User: The target is a bacterial nitrogen regulatory protein of the P-II family: MESHRRKLLTIVTEAVLESTLVRDIEQHHAHGYTITDARGKGSRGVRGAGWEANSNIRIEVVCDAVIAEGLAAHLREHYYEDYAMILFLSDVEVLRPAKF

The starting nanobody, numbered sequentially along its chain, is: QVQLQESGGGLVQPGGSLRLSCAASGLSISLSVMSWYRQAPGKERELVATTFEVLGSDQYADSVKGRFTISRDNAKNTVSLQMNSLKPEDTAVYYCNLIKFPRGKRYDYWGQGTQVTVSS

Co-folded model of the target and the binder:
């Protein structure tokens, strides 16, 4: 059964993680992602004075719920303790479900 | 070696209830995606319910929504399916499915199935 419903996983985190996160996303079999530059203040604030941690990115991944769960669990396990990272999930409907 | 074992199937009258259980061995079900599927004779296997830990909302097939409840117990390493208001259309073999991403790789595991028969 083909569904138009997907998850949007949004990752806001330190720019230094970009290549590492792209690798993780690809290994979880998500077919695409979008990265934009970001500025903001999270729950971990501006810790670690002098870090490039103030330079942030936003990564958006549209995928099915199974992939979203696996990726979100992985990110929490491996990055939440050591990096400023915000994860949130949204429900979306995609117009071309075979692409996601 | 990972194994999933379903139990709790049987014969029940329309309007009745059953509780299925799936015990996992060989790995922890923590942070896994656990699902129940069913297959009636001559039909394709269909998804019934899925439970997530991170996503926060369980998902259900429209045909069982409001009647079935999936739940997990990480301490007992089990997932359960409470099936209420059973109809003859719910007759099928029910399968437990576990999906886990150790080190980023997806692994799918299936149980052997348990028969549920709803008839007068």
């Amino acid at each position: 059964m083909e569904s138009h419903r997907r998850k949007l996983l949004t990752i806001v985190t330190e720019a230094v993680l970009e290549s590492t996160l792209v690798r993780d996303i690809e290994q979880h079999h998500a077919h695409g992602y979008t990265i934009t530059d970001a500025r903001g203040k999270g729950s971990r604030g501006v810790r670690g004075a002098g870090w490039e941690a103030n330079s942030n990115i936003r990564i958006e991944v549209v995928c099915d719920a199974v992939i979203a769960e696996g990726l979100a669990a992985h990110l929490r396990e491996h990055y939440y303790e050591d990096y400023a990272m915000i994860l949130f999930l949204s429900d979306v409907e995609v117009l071309r479900p075979a692409k996601f | 070696q990972v194994q999933l074992q379903e139990s709790g199937g049987g014969l029940v009258q329309p309007g009745g209830s059953l509780r299925l259980s799936c015990a996992a061995s060989g790995l922890s079900i923590s942070l896994s995606v656990m699902s129940w599927y069913r297959q009636a004779p001559g039909k394709e296997r269909e998804l019934v319910a899925t439970t997530f830990e991170v996503l926060g909302s369980d998902q259900y097939a429209d045909s069982v929504k409001g009647r079935f409840t999936i739940s997990r117990d990480n301490a007992k390493n089990t997932v359960s399916l409470q099936m209420n208001s059973l109809k003859p259309e719910d007759t099928a073999v029910y399968y437990c499915n576990l999906i886990k991403f150790p080190r980023g790789k997806r692994y799918d595991y299936w149980g052997q199935g348990t028969q549920v028969t709803v008839s007068s």

Expert: All structures and binding changes here are predictions, not measurements.

User: The binder's Ile99, in CDR3, rests on target Val66. Is Ile99Pro bad news for binding?

Expert: Yes, very bad news in the prediction. No reliable binding arrangement emerges. Proline restricts the backbone and lacks an amide hydrogen, so it may distort the base of the loop.

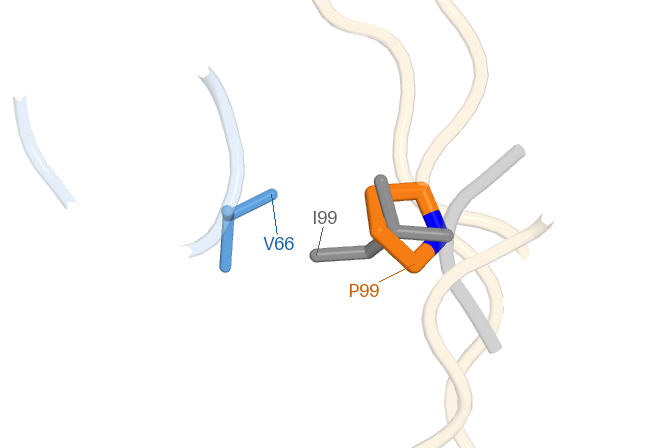
Ile99Pro near target Val66, with the old side chain gray, the new one orange and target residues blue. The close-ups each come from a single predicted structure, whose polar contacts are dashed; the text counts only contacts that most of the models share.

User: Does Leu31Val + Phe52Asp + Leu55Met + Phe101Ile make a weaker binder? On the target, Leu31 touches Ala73; Phe52 and Leu55 touch Ala65 and Glu69; Leu55 also reaches Leu89; and Phe101 covers His28, Val66 and Gly70.

Expert: Yes, a far weaker one is predicted, with no dependable placement. Asp52 could be repelled by target Glu69, but the four swaps cannot be separated.

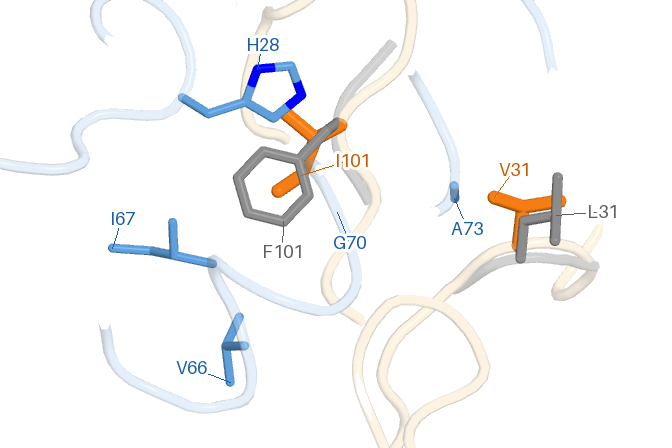
Phe101Ile and Leu31Val, overlaid on the parent's pose, near target His28, Val66, Gly70 and Ala73.

User: What is the expected outcome of Leu55Asn + Phe101Tyr? Besides packing, Leu55 hydrogen-bonds through its backbone to target Glu69, while Phe101 lies against target His28, Val66 and Gly70.

Expert: Probably greatly diminished binding, with the complex left uncertain. Both swaps put polar groups into largely nonpolar contacts, where shedding water may cost more than it returns.

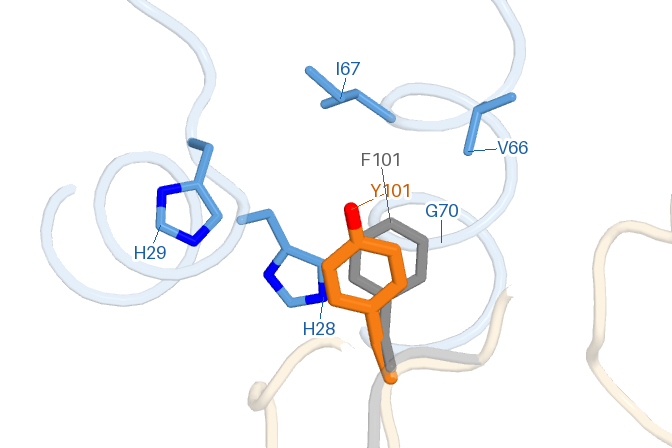
Phe101Tyr, overlaid on the parent's pose, near target His28, Val66 and Gly70.

User: Would Leu31Tyr + Phe52Tyr + Leu55Arg + Arg106Lys hurt the grip? The first three residues cover target Ala73, Ala65, Glu69 and Leu89; Arg106 only grazes target Val66.

Expert: Yes, predicted binding weakens sharply, and no convincing complex forms. Arg55 would bring positive charge near target Lys7, though it is only one suspect.

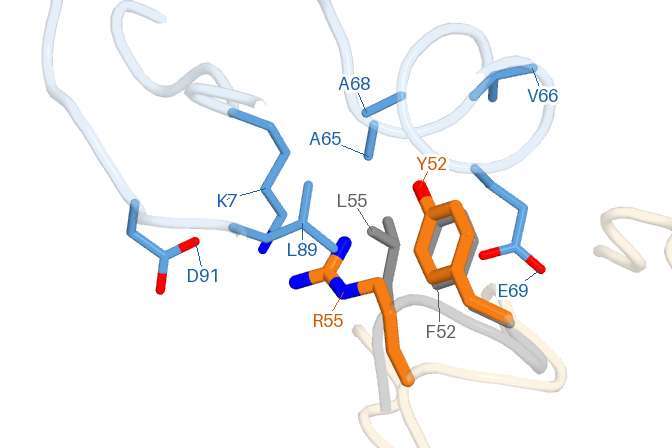
Leu55Arg and Phe52Tyr, overlaid on the parent's pose, near target Lys7, Ala65, Glu69 and Leu89.

User: How would binding shift with Ser57Glu? Ser57, in CDR2, has no lasting contact with the target.

Expert: It is predicted to strengthen, so this variant becomes the parent. Glu57 forms a salt bridge with target Lys7, and binder Phe52 now also reaches target Val66. The charge pairing apparently outweighs the nearby negative charge of target Asp91.

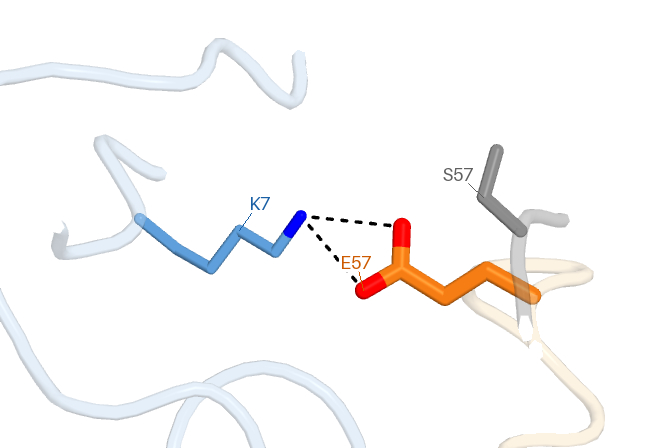
Ser57Glu beside target Lys7.

User: Can I order Glu53Asp + Glu57Ser without worrying about losing binding? Glu53's backbone hydrogen-bonds to target Glu69, and Glu57 pairs with target Lys7.

Expert: No, predicted binding drops. Asp53 keeps the backbone bond, but Ser57 gives up the salt bridge, the likelier cause.

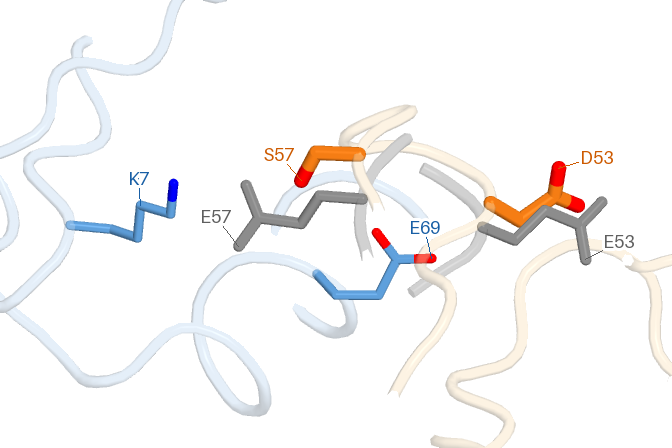
Glu53Asp and Glu57Ser with target Lys7 and Glu69.

User: Is Leu55Ile bad news? Leu55 sits against target Ala65, Glu69 and Leu89, with a backbone bond to Glu69.

Expert: Yes, modelled binding is weaker. Ile55 keeps those contacts, but binder Glu57 loses its bridge to target Lys7. Branching closer to the backbone may nudge the loop in this parent.

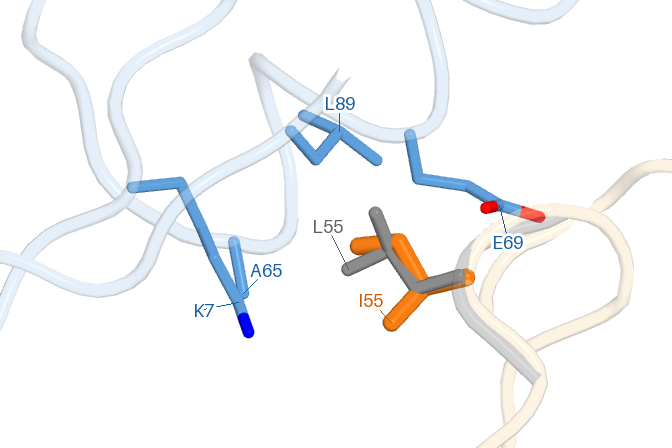
Leu55Ile among target Lys7, Ala65, Glu69 and Leu89.

User: Does Leu31Tyr + Glu57Asp make a weaker binder? Leu31 now just brushes target Arg76, while Glu57 holds target Lys7.

Expert: Yes, a weaker one is expected. Tyr31 settles on target Ala73, but Asp57 makes no stable contact. Aspartate has the same charge yet is one carbon shorter, perhaps too short to reach the lysine.

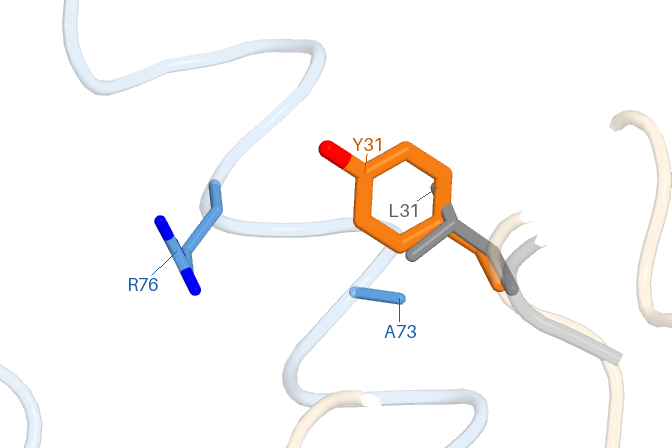
Leu31Tyr near target Ala73 and Arg76.

User: What should I expect from Val33Ile + Glu57Ser? Val33, in CDR1, lies against target Val66 and Glu69, and Glu57 supplies the salt bridge.

Expert: Probably much diminished binding. Ile33 touches the same residues, but the bridge disappears, as does binder Phe52's contact with target Val66. The drop exceeds that of the earlier variant restoring Ser57, hinting that isoleucine also crowds this spot.

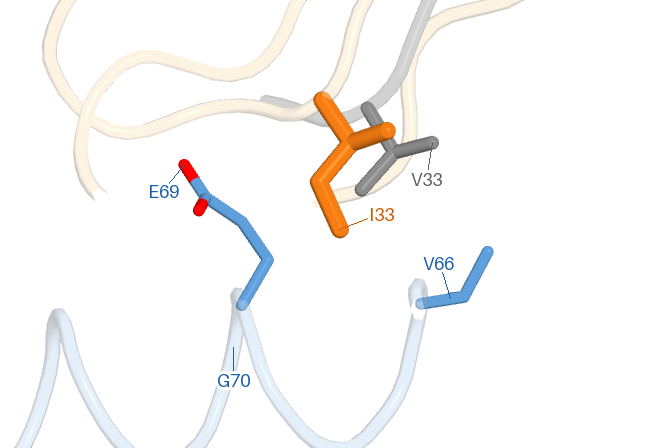
Val33Ile near target Val66, Glu69 and Gly70.

User: Would Leu31Gly + Glu53Asp hurt the grip? Leu31 skims target Arg76, and Glu53 has its backbone bond to target Glu69.

Expert: No, it is predicted to improve, and both swaps enter the parent. Gly31 lightly touches target Glu69 and Ala73. Asp53 keeps the backbone bond, though its charge sits close to Glu69's, and binder Leu55 gains target Ala68. The loops may seat better, but neither swap can be credited alone.

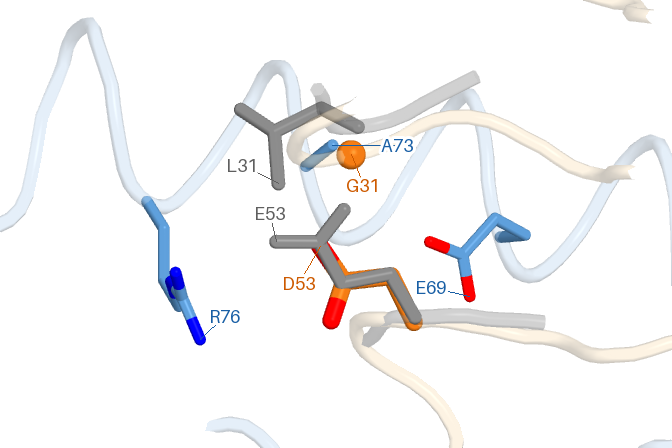
Glu53Asp and Leu31Gly near target Glu69, Ala73 and Arg76.

User: How would binding shift with Arg106Trp? Arg106, in CDR3, has only a glancing contact with target Val66.

Expert: It is predicted to weaken greatly. Trp106 does press against Val66, so the contacts don't explain the loss.

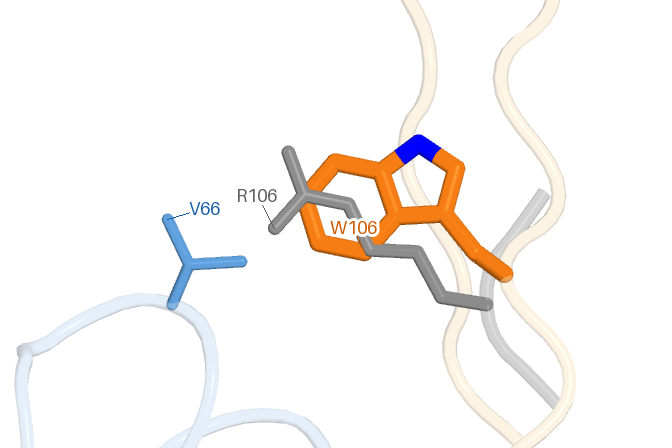
Arg106Trp beside target Val66.

User: Can I order Gly56Lys + Asp58Thr + Pro102Ile + Gly104Tyr without losing binding? The first three residues have no persistent target contacts, and Gly104 grazes target Gln27 and His28.

Expert: Yes, predicted binding improves, and the parent takes all four. Tyr104 hydrogen-bonds to target Asp24 and lies against Asp24, Gln27, His28 and His74; the other three still make no stable contact. A ring with a hydroxyl plausibly suits this polar patch, although no variant isolates its contribution.

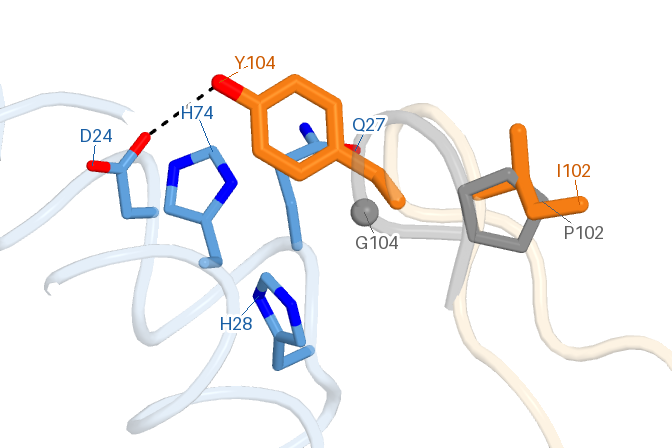
Gly104Tyr and Pro102Ile, with target Asp24, Gln27, His28 and His74.

User: Is Val54Ile + Gln59Leu bad news? Val54 touches target Glu69, Ala72 and Ala73, with a backbone bond to Glu69; Gln59 brushes target Ala65.

Expert: Yes, computed binding falls. Ile54 keeps the same contacts, Leu59 loses its slight one, and binder Asp53 no longer sits close to target Glu69's like charge. These changes offer no clear explanation.

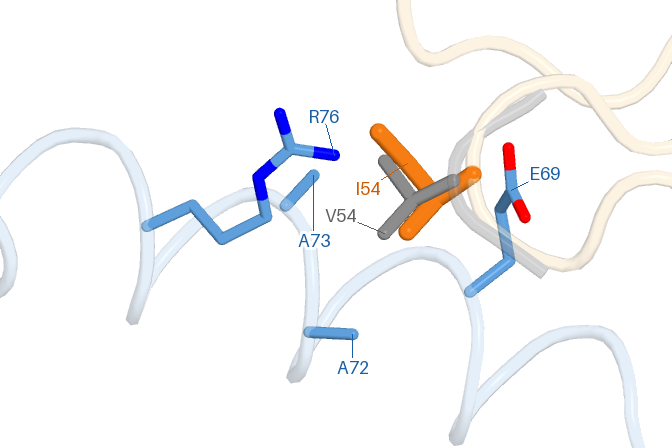
Val54Ile near target Glu69, Ala72, Ala73 and Arg76.

User: Does Leu55Ile make this parent a weaker binder? Leu55 now touches target Lys7, Ala65, Ala68, Glu69 and Leu89.

Expert: Not weaker, just about equivalent in the prediction, so leucine stays. Ile55 retains only the Leu89 packing and the backbone bond to Glu69, while binder Val54 gains target Arg76. This time the salt bridge survives, which may be why the same swap is tolerated.

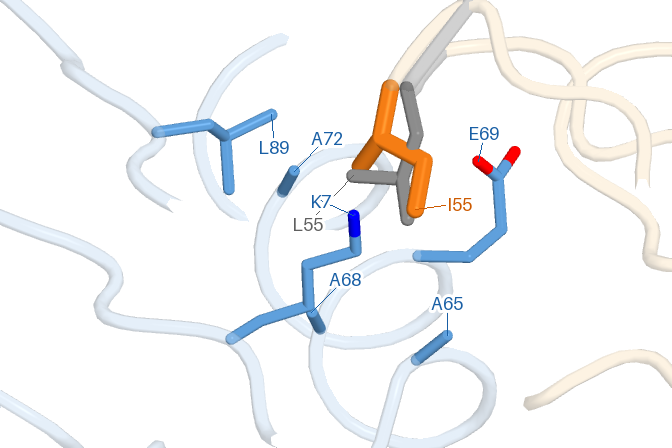
Leu55Ile among target Lys7, Ala65, Ala68, Glu69 and Leu89.

User: What is the expected outcome of Asp108Asn? Asp108, in CDR3, makes no regular contact with the target.

Expert: Probably unchanged binding, and the parent stands. Asn108 also stays clear of the target, so the lost charge seems to matter little.

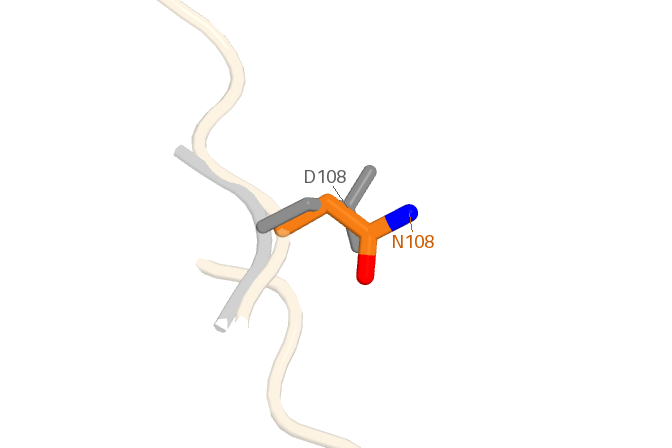
Asp108Asn, with no target residue close enough to draw.

User: Would Gly31Asn + Phe52Asn hurt the grip? Gly31 skims target Glu69 and Ala73, and Phe52 covers target Ala65, Val66 and Glu69.

Expert: Yes, severely, according to the prediction, which finds no trustworthy arrangement. A small polar amide probably cannot replace the ring's broad nonpolar contact, though Asn31 may contribute too.

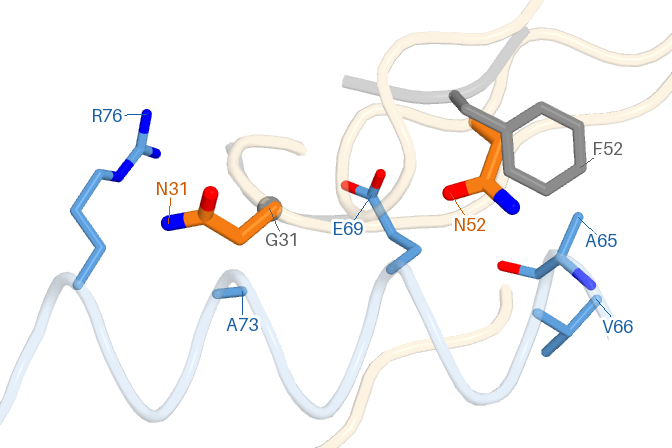
Phe52Asn and Gly31Asn, overlaid on the parent's pose, near target Ala65, Val66, Glu69 and Ala73.

User: How would binding shift with Ser32Lys + Leu55Val? Ser32 lightly touches target Glu69, and Leu55 spans target Lys7, Ala65, Ala68, Glu69 and Leu89.

Expert: It is expected to weaken greatly, leaving the binder's placement uncertain. Valine may be too short to fill leucine's space, or lysine too bulky beside the target helix.

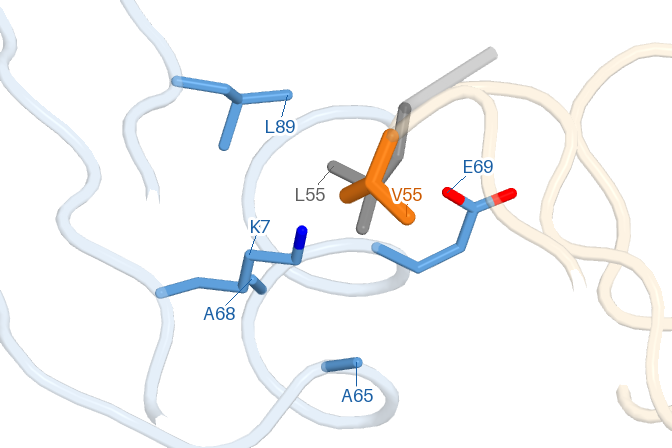
Leu55Val near target Lys7, Ala65, Ala68, Glu69 and Leu89.

User: Can I order Phe52Leu + Ile99Ala + Phe101Pro + Tyr104Leu without losing binding? Phe52 and Phe101 both rest on target Val66 and its surroundings, Ile99 grazes it, and Tyr104 covers the target patch around Asp24.

Expert: No, predicted binding drops steeply, with no credible complex. Three aromatic rings and the hydroxyl that bonds to Asp24 vanish together, probably removing too much of the interface.

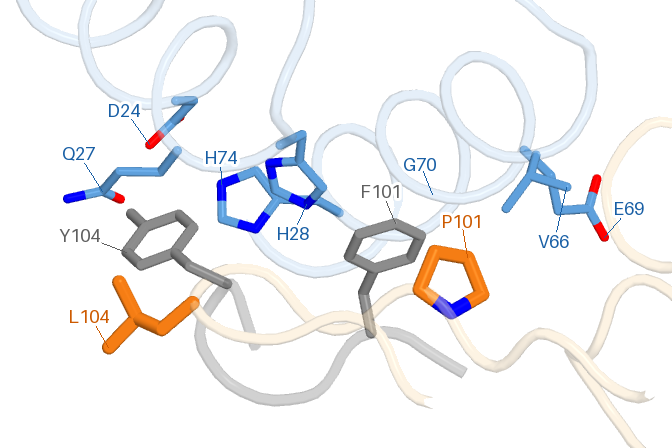
Tyr104Leu and Phe101Pro near target Asp24, Gln27, His28, Val66, Gly70 and His74.

User: Which design is best overall?

Expert: The parent carrying Leu31Gly + Glu53Asp + Gly56Lys + Ser57Glu + Asp58Thr + Pro102Ile + Gly104Tyr. It is predicted to bind far better than the start, with moderate confidence in its interface. Its sequence is: QVQLQESGGGLVQPGGSLRLSCAASGLSISGSVMSWYRQAPGKERELVATTFDVLKETQYADSVKGRFTISRDNAKNTVSLQMNSLKPEDTAVYYCNLIKFIRYKRYDYWGQGTQVTVSS

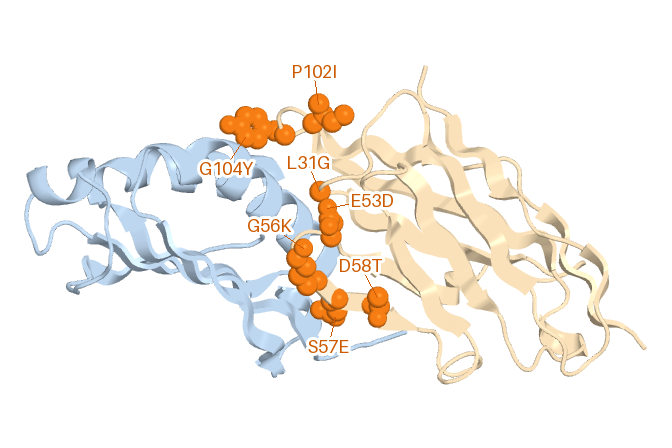
The whole final complex, with the target pale blue, the binder pale orange and side chains that differ from the start as orange spheres.

User: What does this target want from a binder?

Expert: The predictions favor nonpolar packing along the target helix from Ala65 to Ala73, with polar contacts on either side. Binder Val33, Phe52, Val54, Leu55 and Phe101 supply the packing, while the backbone of binder residues 53 to 55 hydrogen-bonds to target Glu69. The preferred side chains are aromatic at 52 and 101, compact at 33 and 54, and leucine at 55, with isoleucine tolerated there in one parent. Most of this evidence comes from combined swaps.

On one side, the predictions favor glutamate at binder position 57, long enough to pair with target Lys7; this is the only gain traced to a single swap. On the other, they favor the variant with tyrosine at 104, reaching target Asp24, Gln27, His28 and His74. Binder position 31 needs no large side chain.

They argue against proline at 99, tryptophan at 106, shortening Glu57, and combinations that put polar or charged side chains at 52 or 55 or remove the aromatic rings.